# Designing a nanobody against a lysine-rich face of a Sulfolobaceae RNA-binding protein

The target was an RNA-binding protein from Sulfolobaceae, and the binder was a nanobody. The site posed a mixed chemical problem. Much of it was positively charged, with several lysines and an arginine spread over strands, loops and a helix, which invited acidic side chains. Between those charges lay greasy patches of isoleucine, leucine and proline, which reward close packing but offer nothing to a stray charge. A binder had to satisfy both at once. All structures here were modelled, and the verdicts on binding reflect predicted interface quality, with no experiment behind them.

Target sequence: MFEFPRRKELNVALFSSILSVESSIEEVTLKVSEIFRYLLIFRVSKLYIINDSPKLYNIIRKIFDYAILPPYLKRTIPRQKELSKVGLLSPMNIYSHIVHRLPTEGEVRIGKGGDFGLKRNLNIKDSSVLILDSVELDYIKYPYIYYSGFKLIKCDLDSIKTKKNLIIGSRNGKDPFLHKREINDLYEKNGITLLIGPPKGNLLNTLGLEFLIKSYNFIPKQGVSDIRTEEALISSLSILNLIIE

Starting design: QVKLEESGGGLVQAGGSLRLSCAASERTARTKSMAWFRQAPGAEREFVAVIAGIGGLTYYADSVKGRFTISRDNAKVTVYLQMNNLKREDTAVYFCAVSDSILELVEAEEFDYWGQGTQVTVSS

Co-folded model of the target and the binder:
């Protein structure tokens, strides 16, 4: 069962340096896979990557470009060292990635240059089709009815700081349970962009103290001193999803 | 880090043609997606055409489909926009953009490097 895109955007901003503690391409690929999976689960609209480490951003970009392609198009991506361990990626399992070896009616296929992974190329320039007849390969343009994944956007911190819909995940932030209406009103007006800080440093010192008013603690009374980025992400998105649904 | 330089804009009569060029400063741009956007006075910047970094696949806005052609030179460091059968509605500043992605992207936010723009004016 697939779900519609969100009516308002739910966006996430992360620093590329979140991968700085991993020591191998295997560990990086697994962490990126978890992050992407969590974003998909909660129908995130956009992932903003603050480019504080260009090398690490490049790895995220290359893995994303590979992962977002449906299975039959992944072969179009050339071999690269950043992709040497992409066999470790979890399937995205979004509607356009659920395809059968033989097509079935109601299947959505994403194509490039007429190649939709079918027995023949289709004479259509559009990037997506809905299969109406699996034997004759009748189809129509797919109007993107169901959630189809998030977009990846490189940015700088200043562009995130100026967003009207910014909220921040921070242990020093407000209790989101006591501020549910404030969060929901923001979402209904402007959507939400959730910023989660890098693994090192003090996010508030980086942003400025005036940003404390936009901060929420999504893991109150945490039982450990350190929360990994992916743990903060899934915890925050789970609570936000209940508030804004 | 990637610098983009557009050229080829100017004044043209309705029904005429122009060819825009965009040269990238870095050879690494030849494997990246390159696009044209345009902005009319008082309007938001809108997508025109993109050519993917891999496979040379192209995609066009409906308003220009069949009239405009995006292409890339043999060295893949210069992208062109051939504009035929120009209309008054095509009057705008045309911007070249490059994304770090290899995919044929259509949203302005997905593009990382931008040129200064070149003016295209279509007179009746």
């Amino acid at each position: 069962m697939f779900e519609f895109p969100r009516r308002k955007e739910l966006n996430v901003a992360l620093f590329s340096s979140i991968l700085s503690v991993e020591s191998s391409i295997e560990e990086v690929t697994l962490k990126v896979s978890e992050i992407f999976r969590y974003l998909l689960i909660f129908r995130v609209s956009k992932l903003y990557i603050i480019n504080d480490s260009p090398k690490l951003y490049n790895i995220i970009r290359k893995i994303f470009d590979y992962a977002i392609l449906p299975p039959y198009l992944k072969r179009t991506i050339p071999r690269q060292k950043e992709l040497s361990k992409v066999g470790l990626l979890s399937p995205m399992n979004i509607y356009s990635h659920i395809v059968h070896r033989l097509p079935t009616e109601g299947e959505v296929r994403i194509g490039k240059g007429g190649d939709f992974g079918l027995k023949r190329n289709l004479n259509i320039k559009d990037s997506s089709v809905l299969i109406l007849d699996s034997v004759e390969l009748d189809y129509i343009k797919y109007p993107y009815i169901y959630y189809s994944g998030f977009k990846l956007i490189k940015c700088d911190l200043d562009s995130i700081k100026t967003k009207k819909n910014l909220i921040i995940g921070s242990r020093n932030g407000k209790d989101p349970f006591l501020h549910k209406r404030e969060i929901n009103d923001l979402y209904e007006k402007n959507g939400i962009t959730l910023l989660i800080g890098p693994p090192k440093g003090n996010l508030l010192n980086t942003l400025g103290l005036e940003f404390l008013i936009k901060s929420y603690n999504f893991i109150p009374k945490q039982g450990v001193s350190d929360i990994r980025t992916e743990e903060a992400l899934i915890s925050s998105l789970s609570i936000l999803n209940l508030i804004i649904e | 880090q990637v610098k983009l330089e557009e050229s080829g804009g100017g004044l043209v009569q309705a029904g005429g043609s122009l060819r825009l060029s965009c040269a990238a400063s870095e050879r690494t741009a030849r494997t990246k997606s390159m696009a044209w956007f345009r902005q009319a006075p008082g309007a938001e910047r809108e997508f025109v055409a993109v050519i993917a970094g891999i496979g040379g696949l192209t995609y066009y806005a409906d308003s220009v489909k069949g009239r405009f052609t995006i292409s890339r030179d043999n060295a893949k460091v210069t992208v062109y926009l051939q504009m035929n059968n120009l209309k008054r509605e095509d009057t705008a500043v045309y911007f070249c953009a490059v994304s770090d992605s290899i995919l044929e992207l259509v949203e302005a936010e997905e593009f990382d490097y931008w040129g200064q723009g070149t003016q295209v004016t279509v007179s009746s």

In the starting model, the binder's long CDR3 loop did most of the work. Its Asp100, Glu104, Glu107 and Glu109 formed salt bridges with the target's Lys154, Lys112, Lys151 and Lys46. Ile102 and Leu103 supplied greasy contacts, and Ile102 also made a backbone hydrogen bond to the target's Asp65. From CDR2, Ile54 packed against the target's Pro78 and Leu57 against its Lys112. This design was the first reference.

## Design 1: T31N

The first mutation replaced Thr31, in the binder's CDR1, with asparagine. Thr31 had no steady contact with the target.

Our calculations indicated that T31N was neutral toward complex formation with the target, so the reference stayed as it was. Asn31 found no steady contact either. Elsewhere, the binder's Glu110 gained a salt bridge with the target's Lys151, while Ile54 lost its packing on Pro78. The likely reason for the null result is that one polar side chain replaced another away from the interface.

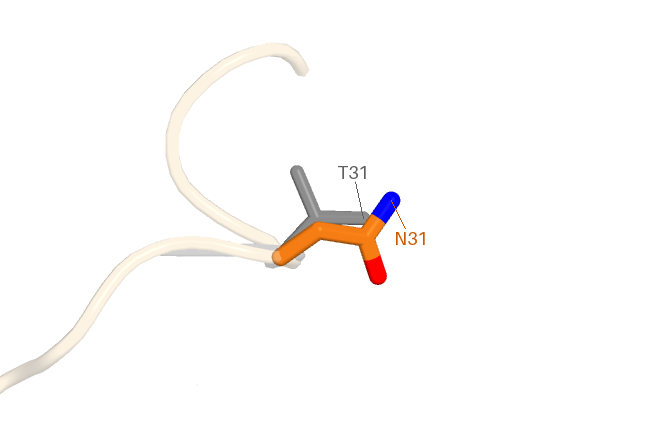
Close-up of T31N, with the old side chain in gray and the new one in orange; no target residue is close enough to be drawn. Here and below, any dashes link polar atoms that lie close in one sampled model; a bond that most other predictions lack is treated as absent in the text.

## Design 2: S101K

Ser101 sat in CDR3, where it packed against the target's Arg61 and hydrogen-bonded to its Asp65. The mutation put a lysine there.

In the S101K variant, the predicted interaction with the target was drastically weakened, and the reference was kept. The model did not settle on a trustworthy arrangement, so no new contacts can be read from it. Lysine is much larger than serine, and a likely explanation is that this spot had little room for the extra length.

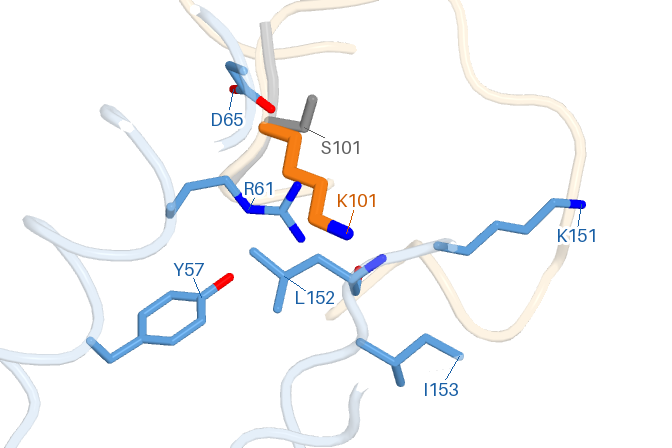
Close-up of S101K, laid onto the earlier design's pose, with the target's Tyr57, Arg61, Asp65, Lys151, Leu152 and Ile153.

## Design 3: L57I

Leu57, in CDR2, packed against the target's Lys112. The mutation exchanged it for isoleucine, a greasy residue of the same size but different branching.

L57I was predicted to yield a binder that gripped the target about as firmly as the reference, which remained in place. Ile57 kept the packing on Lys112. Glu110 again gained a salt bridge with the target's Lys151, and Ile54 again lost Pro78. The swap probably mattered little because size and greasiness were both conserved.

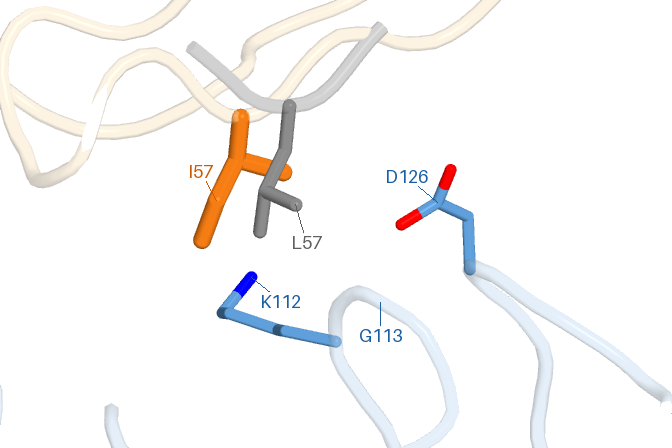
Close-up of L57I beside the target's Lys112, Gly113 and Asp126.

## Design 4: D112Y

Asp112, near the end of CDR3, packed against the target's Lys154, with no salt bridge between them in the model. The mutation replaced this small acid with tyrosine.

Our calculations indicated that D112Y favored complex formation with the target, a plain improvement, and this design became the new reference. Tyr112 packed on both Lys154 and Cys155 of the target. The binder's Glu109 also gained packing on the target's Tyr48 and a salt bridge with its Lys163. The broader aromatic side chain probably helped by covering more of the target's surface, although the changes around Glu109 may have contributed too.

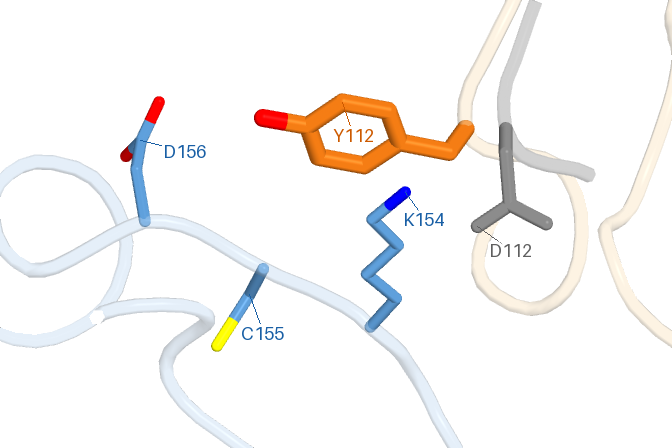
Close-up of D112Y with the target's Lys154, Cys155 and Asp156.

## Design 5: D100P

Asp100, at the start of the CDR3 contact region, packed on the target's Tyr57 and formed a salt bridge with its Lys154. The mutation introduced proline.

In the D100P variant, the predicted interaction with the target was severely weakened, and the reference was unchanged. No reliable pose emerged, so the new contacts are unknown. Proline carries no charge and cannot replace the salt bridge to Lys154, which is the simplest likely reason.

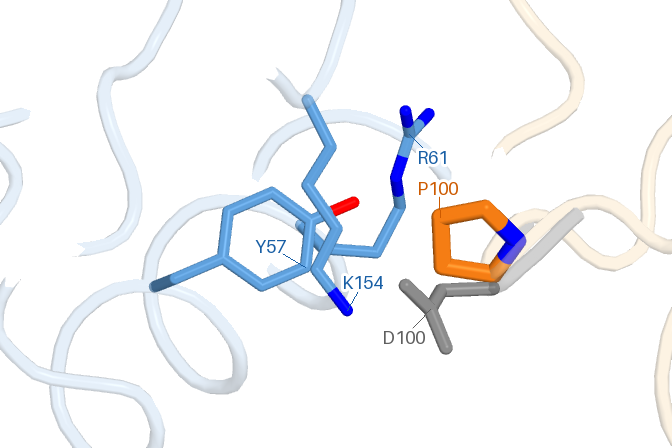
Close-up of D100P, laid onto the earlier design's pose, with the target's Tyr57, Arg61 and Lys154.

## Design 6: Y112W

This mutation returned to position 112, where the reference's Tyr112 packed on the target's Lys154 and Cys155. Tryptophan, a larger aromatic, took its place.

Y112W was predicted to give a binder that held the target about as firmly as the reference, so Tyr112 was retained. Trp112 kept both contacts. Further away, the binder's Leu103 gained packing on the target's Ile68, and its Lys65 formed a salt bridge with Asp126 but came close to the like-charged Lys141; Ile54 lost Pro78. Either large aromatic seemed able to cover this patch, which would explain the tie.

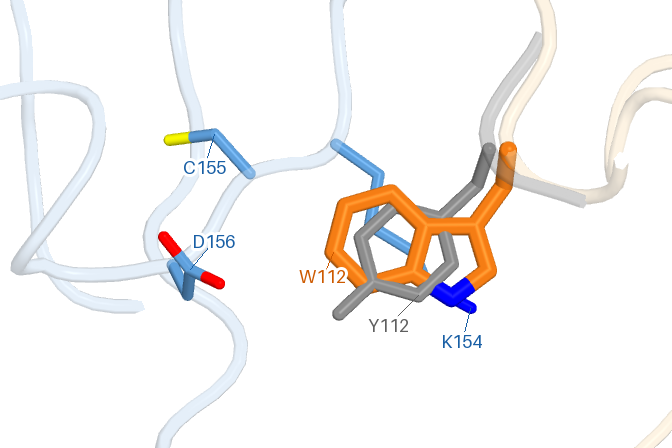
Close-up of Y112W with the target's Lys154, Cys155 and Asp156.

## Design 7: E107D

Glu107, in the middle of CDR3, packed on the target's Lys151. It had formed a salt bridge with that lysine in the starting design, but in the current reference the model showed packing alone. The mutation shortened it to aspartate.

Our calculations indicated that E107D favored complex formation with the target, again a plain gain, and it became the new reference. Asp107 both packed on Lys151 and formed a salt bridge with it. The recovered pairing of opposite charges is the likely source of the improvement.

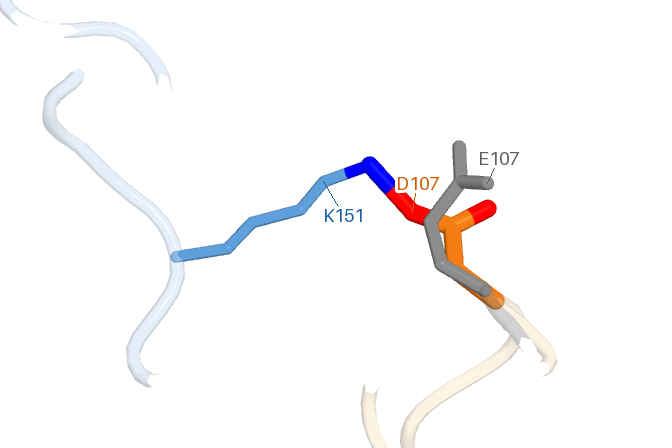
Close-up of E107D with the target's Lys151.

## Design 8: S101D

Ser101 still packed on the target's Arg61 and hydrogen-bonded to its Asp65. Here it was mutated to aspartate.

In the S101D variant, the predicted interaction with the target was greatly weakened, and the reference stood. Asp101 did form a salt bridge with Arg61, but the whole pose shifted. Ile102 lost its backbone hydrogen bond to Asp65, Leu57 lost its packing on Lys112, and Ile54 moved from Pro78 to Lys112. The new negative charge, placed near the target's own Asp65, may have helped to push the binder out of its earlier position.

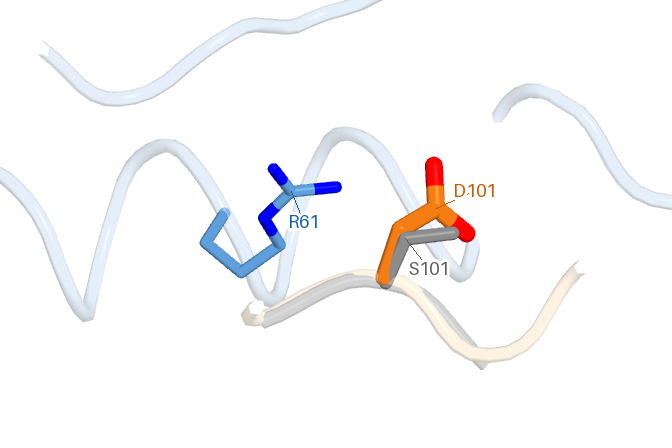
Close-up of S101D with the target's Arg61, the old binder laid onto the new pose.

## Design 9: S101H

The same serine, with the same contacts to Arg61 and Asp65, was next replaced by histidine.

S101H was predicted to yield a binder that gripped the target far less firmly than the reference, which was kept. The model again offered no dependable pose. Histidine is polar, as serine is, but considerably bulkier, so limited space is a reasonable inference.

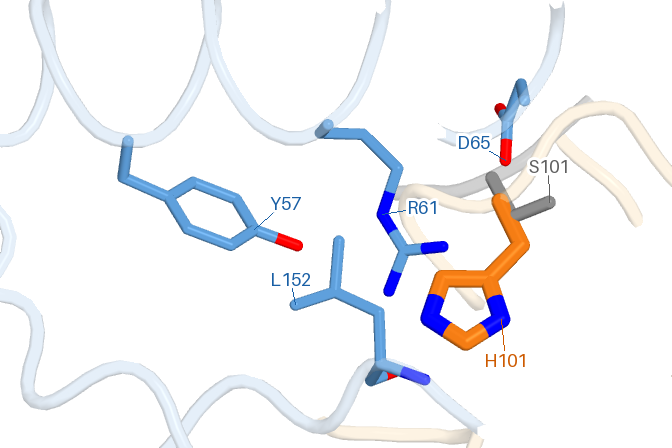
Close-up of S101H, laid onto the earlier design's pose, with the target's Tyr57, Arg61, Asp65 and Leu152.

## Design 10: I54R

Ile54, in CDR2, packed on the target's Pro78. The mutation put a long, positively charged arginine in its place.

Our calculations indicated that I54R disfavored complex formation with the target, a clear though not extreme loss, and the reference was retained. Arg54 packed on the target's Leu69 and hydrogen-bonded to Thr76, while the binder's Tyr59 gained packing on Asp126. Losing Pro78 cannot be the whole story, since neutral designs had lost it too. Adding positive charge to a face already rich in lysine is a more likely cause.

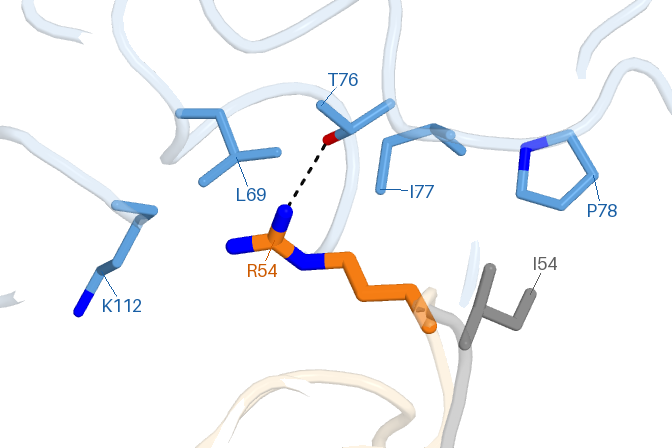
Close-up of I54R with the target's Leu69, Thr76, Ile77, Pro78 and Lys112.

## Design 11: S101E

Ser101, still touching the target's Arg61 and Asp65, was mutated to glutamate.

In the S101E variant, the predicted interaction with the target was heavily weakened, so serine stayed in the reference. No trustworthy pose was available to show where Glu101 went. Its greater bulk and its negative charge near Asp65 are both plausible causes, and the model cannot separate them.

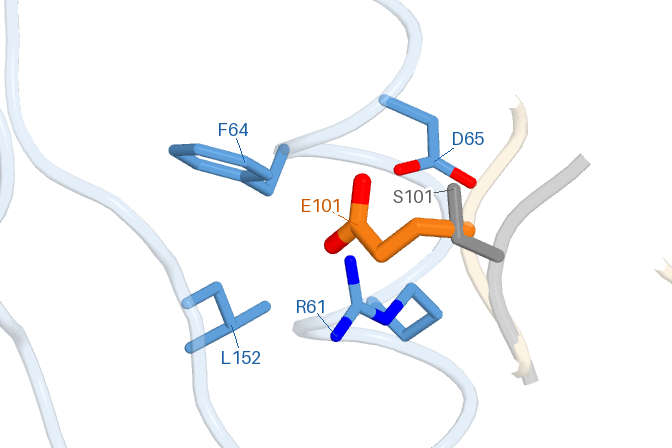
Close-up of S101E, laid onto the earlier design's pose, with the target's Arg61, Phe64, Asp65 and Leu152.

## Design 12: D100W

Asp100 packed on the target's Tyr57 and paired with its Lys154. This mutation brought in tryptophan.

D100W was predicted to produce a binder with a far weaker grip on the target than the reference, which did not change. The pose was too uncertain to yield contacts. Tryptophan offers a large aromatic surface but no negative charge for Lys154, and that loss probably outweighed any packing.

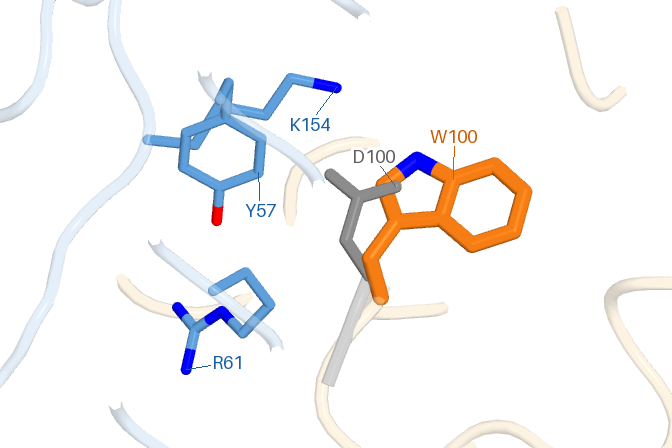
Close-up of D100W with the target's Tyr57, Arg61 and Lys154.

## Design 13: D100L

Leucine was then placed at the same position, again replacing the acid that contacted the target's Tyr57 and Lys154.

Our calculations indicated that D100L strongly disfavored complex formation with the target, and the reference was kept. Here too the modelled pose was unreliable. Leucine is close to aspartate in size but uncharged, which points again to the missing salt bridge.

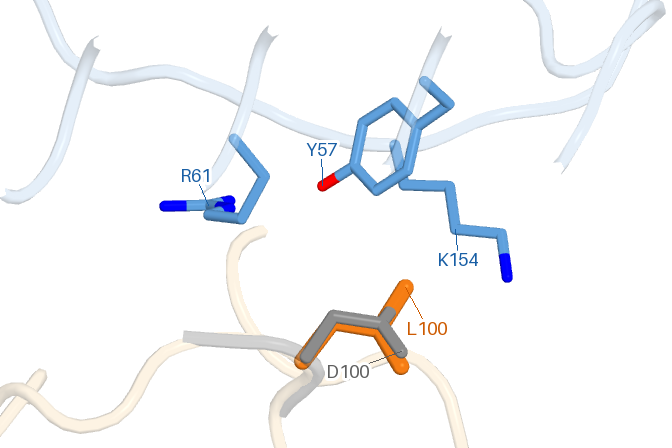
Close-up of D100L with the target's Tyr57, Arg61 and Lys154.

## Design 14: D107W

Asp107, carried in the reference, packed on the target's Lys151 and formed a salt bridge with it. The mutation replaced it with tryptophan.

In the D107W variant, the predicted interaction with the target was profoundly weakened, and Asp107 stayed. Trp107 still packed on Lys151, but the salt bridge was gone, as was the one between the binder's Glu109 and the target's Lys163. Packing alone apparently could not make up for the lost charge.

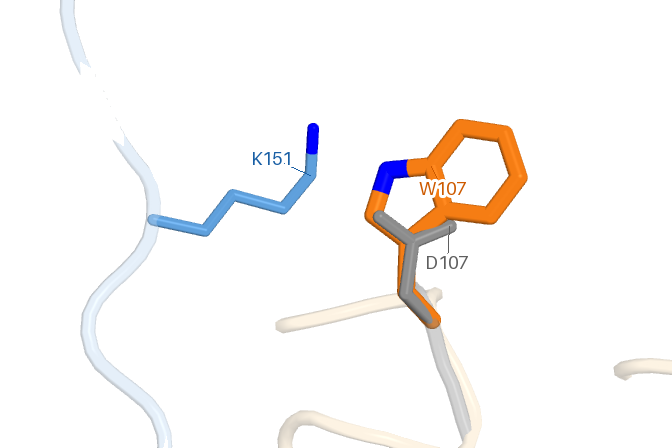
Close-up of D107W with the target's Lys151.

## Design 15: E104L

Glu104, in CDR3, packed on the target's Lys112 and formed a salt bridge with it. The mutation made it leucine.

E104L was predicted to give a binder that gripped the target less firmly than the reference, a definite loss, so Glu104 was kept. Leu104 made only marginal contact with the target's Ser127. Leu103 gained packing on Phe64 and Ile68, while Ile54 lost Pro78. The extra greasy contacts probably did not compensate for the broken salt bridge.

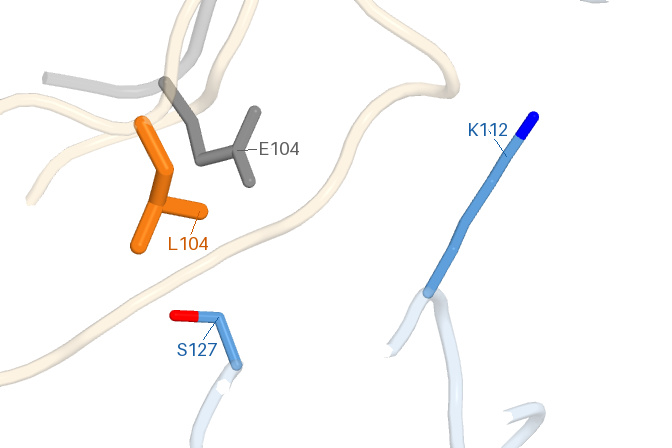
Close-up of E104L with the target's Lys112 and Ser127.

## Design 16: Y112H

Tyr112 packed on the target's Lys154 and Cys155. The mutation replaced it with histidine, a smaller and more polar ring.

Our calculations indicated that Y112H strongly disfavored complex formation with the target, and the reference stood. His112 packed on Lys154 and its side chain hydrogen-bonded to that residue's backbone, but contact with Cys155 disappeared, along with the salt bridge between Glu109 and Lys163. The smaller ring probably covered less of the surface, though the size of the drop is not fully explained by these contacts.

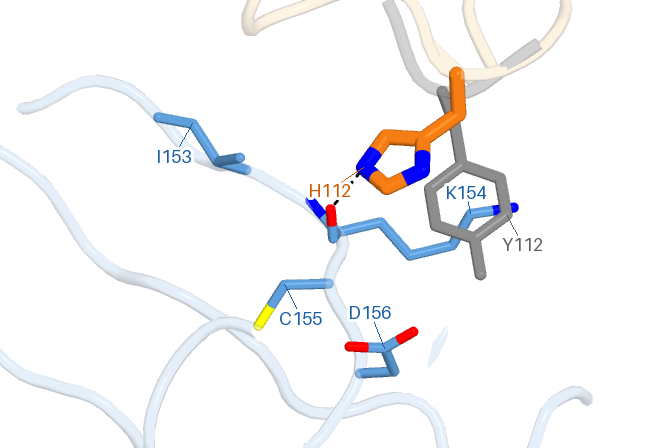
Close-up of Y112H with the target's Ile153, Lys154, Cys155 and Asp156.

## The best design

The best design overall was the one carrying D112Y and E107D together. It was predicted to bind far better than the starting design, with moderate confidence in its modelled interface.

Final design: QVKLEESGGGLVQAGGSLRLSCAASERTARTKSMAWFRQAPGAEREFVAVIAGIGGLTYYADSVKGRFTISRDNAKVTVYLQMNNLKREDTAVYFCAVSDSILELVDAEEFYYWGQGTQVTVSS

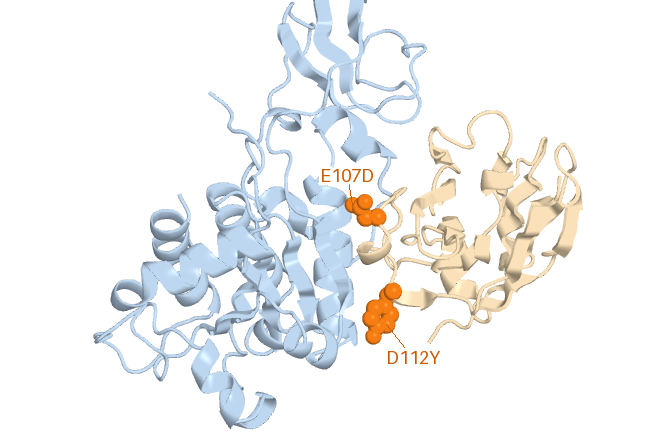
The whole final complex, with the target in pale blue, the binder in pale orange, and the side chains that differ from the start shown as orange spheres.

## What this target wants from a binder

The predictions favor a CDR3 that meets the target's lysines with well-placed acids. Position 100 appears to need aspartate for Lys154; proline, tryptophan and leucine all failed badly there. Position 104 favors glutamate for Lys112, and position 107 favors a short acid for Lys151, with aspartate preferred over glutamate and tryptophan strongly disfavored.

Position 101 favors a small serine between Arg61 and Asp65. Every larger replacement tried was much worse, whether positive, negative or nearly neutral, so even a new salt bridge to Arg61 was no remedy. Position 112 favors a large aromatic over Lys154 and Cys155: tyrosine and tryptophan looked equivalent, whereas histidine did not suffice.

In CDR2, position 57 tolerates either leucine or isoleucine, and position 54 is better left greasy than given a positive charge. Position 31 seems to have little influence. Ile102, Leu103, Glu109 and Tyr113 also contact the target in the model, but they were never varied, so their importance remains an inference from the contacts alone.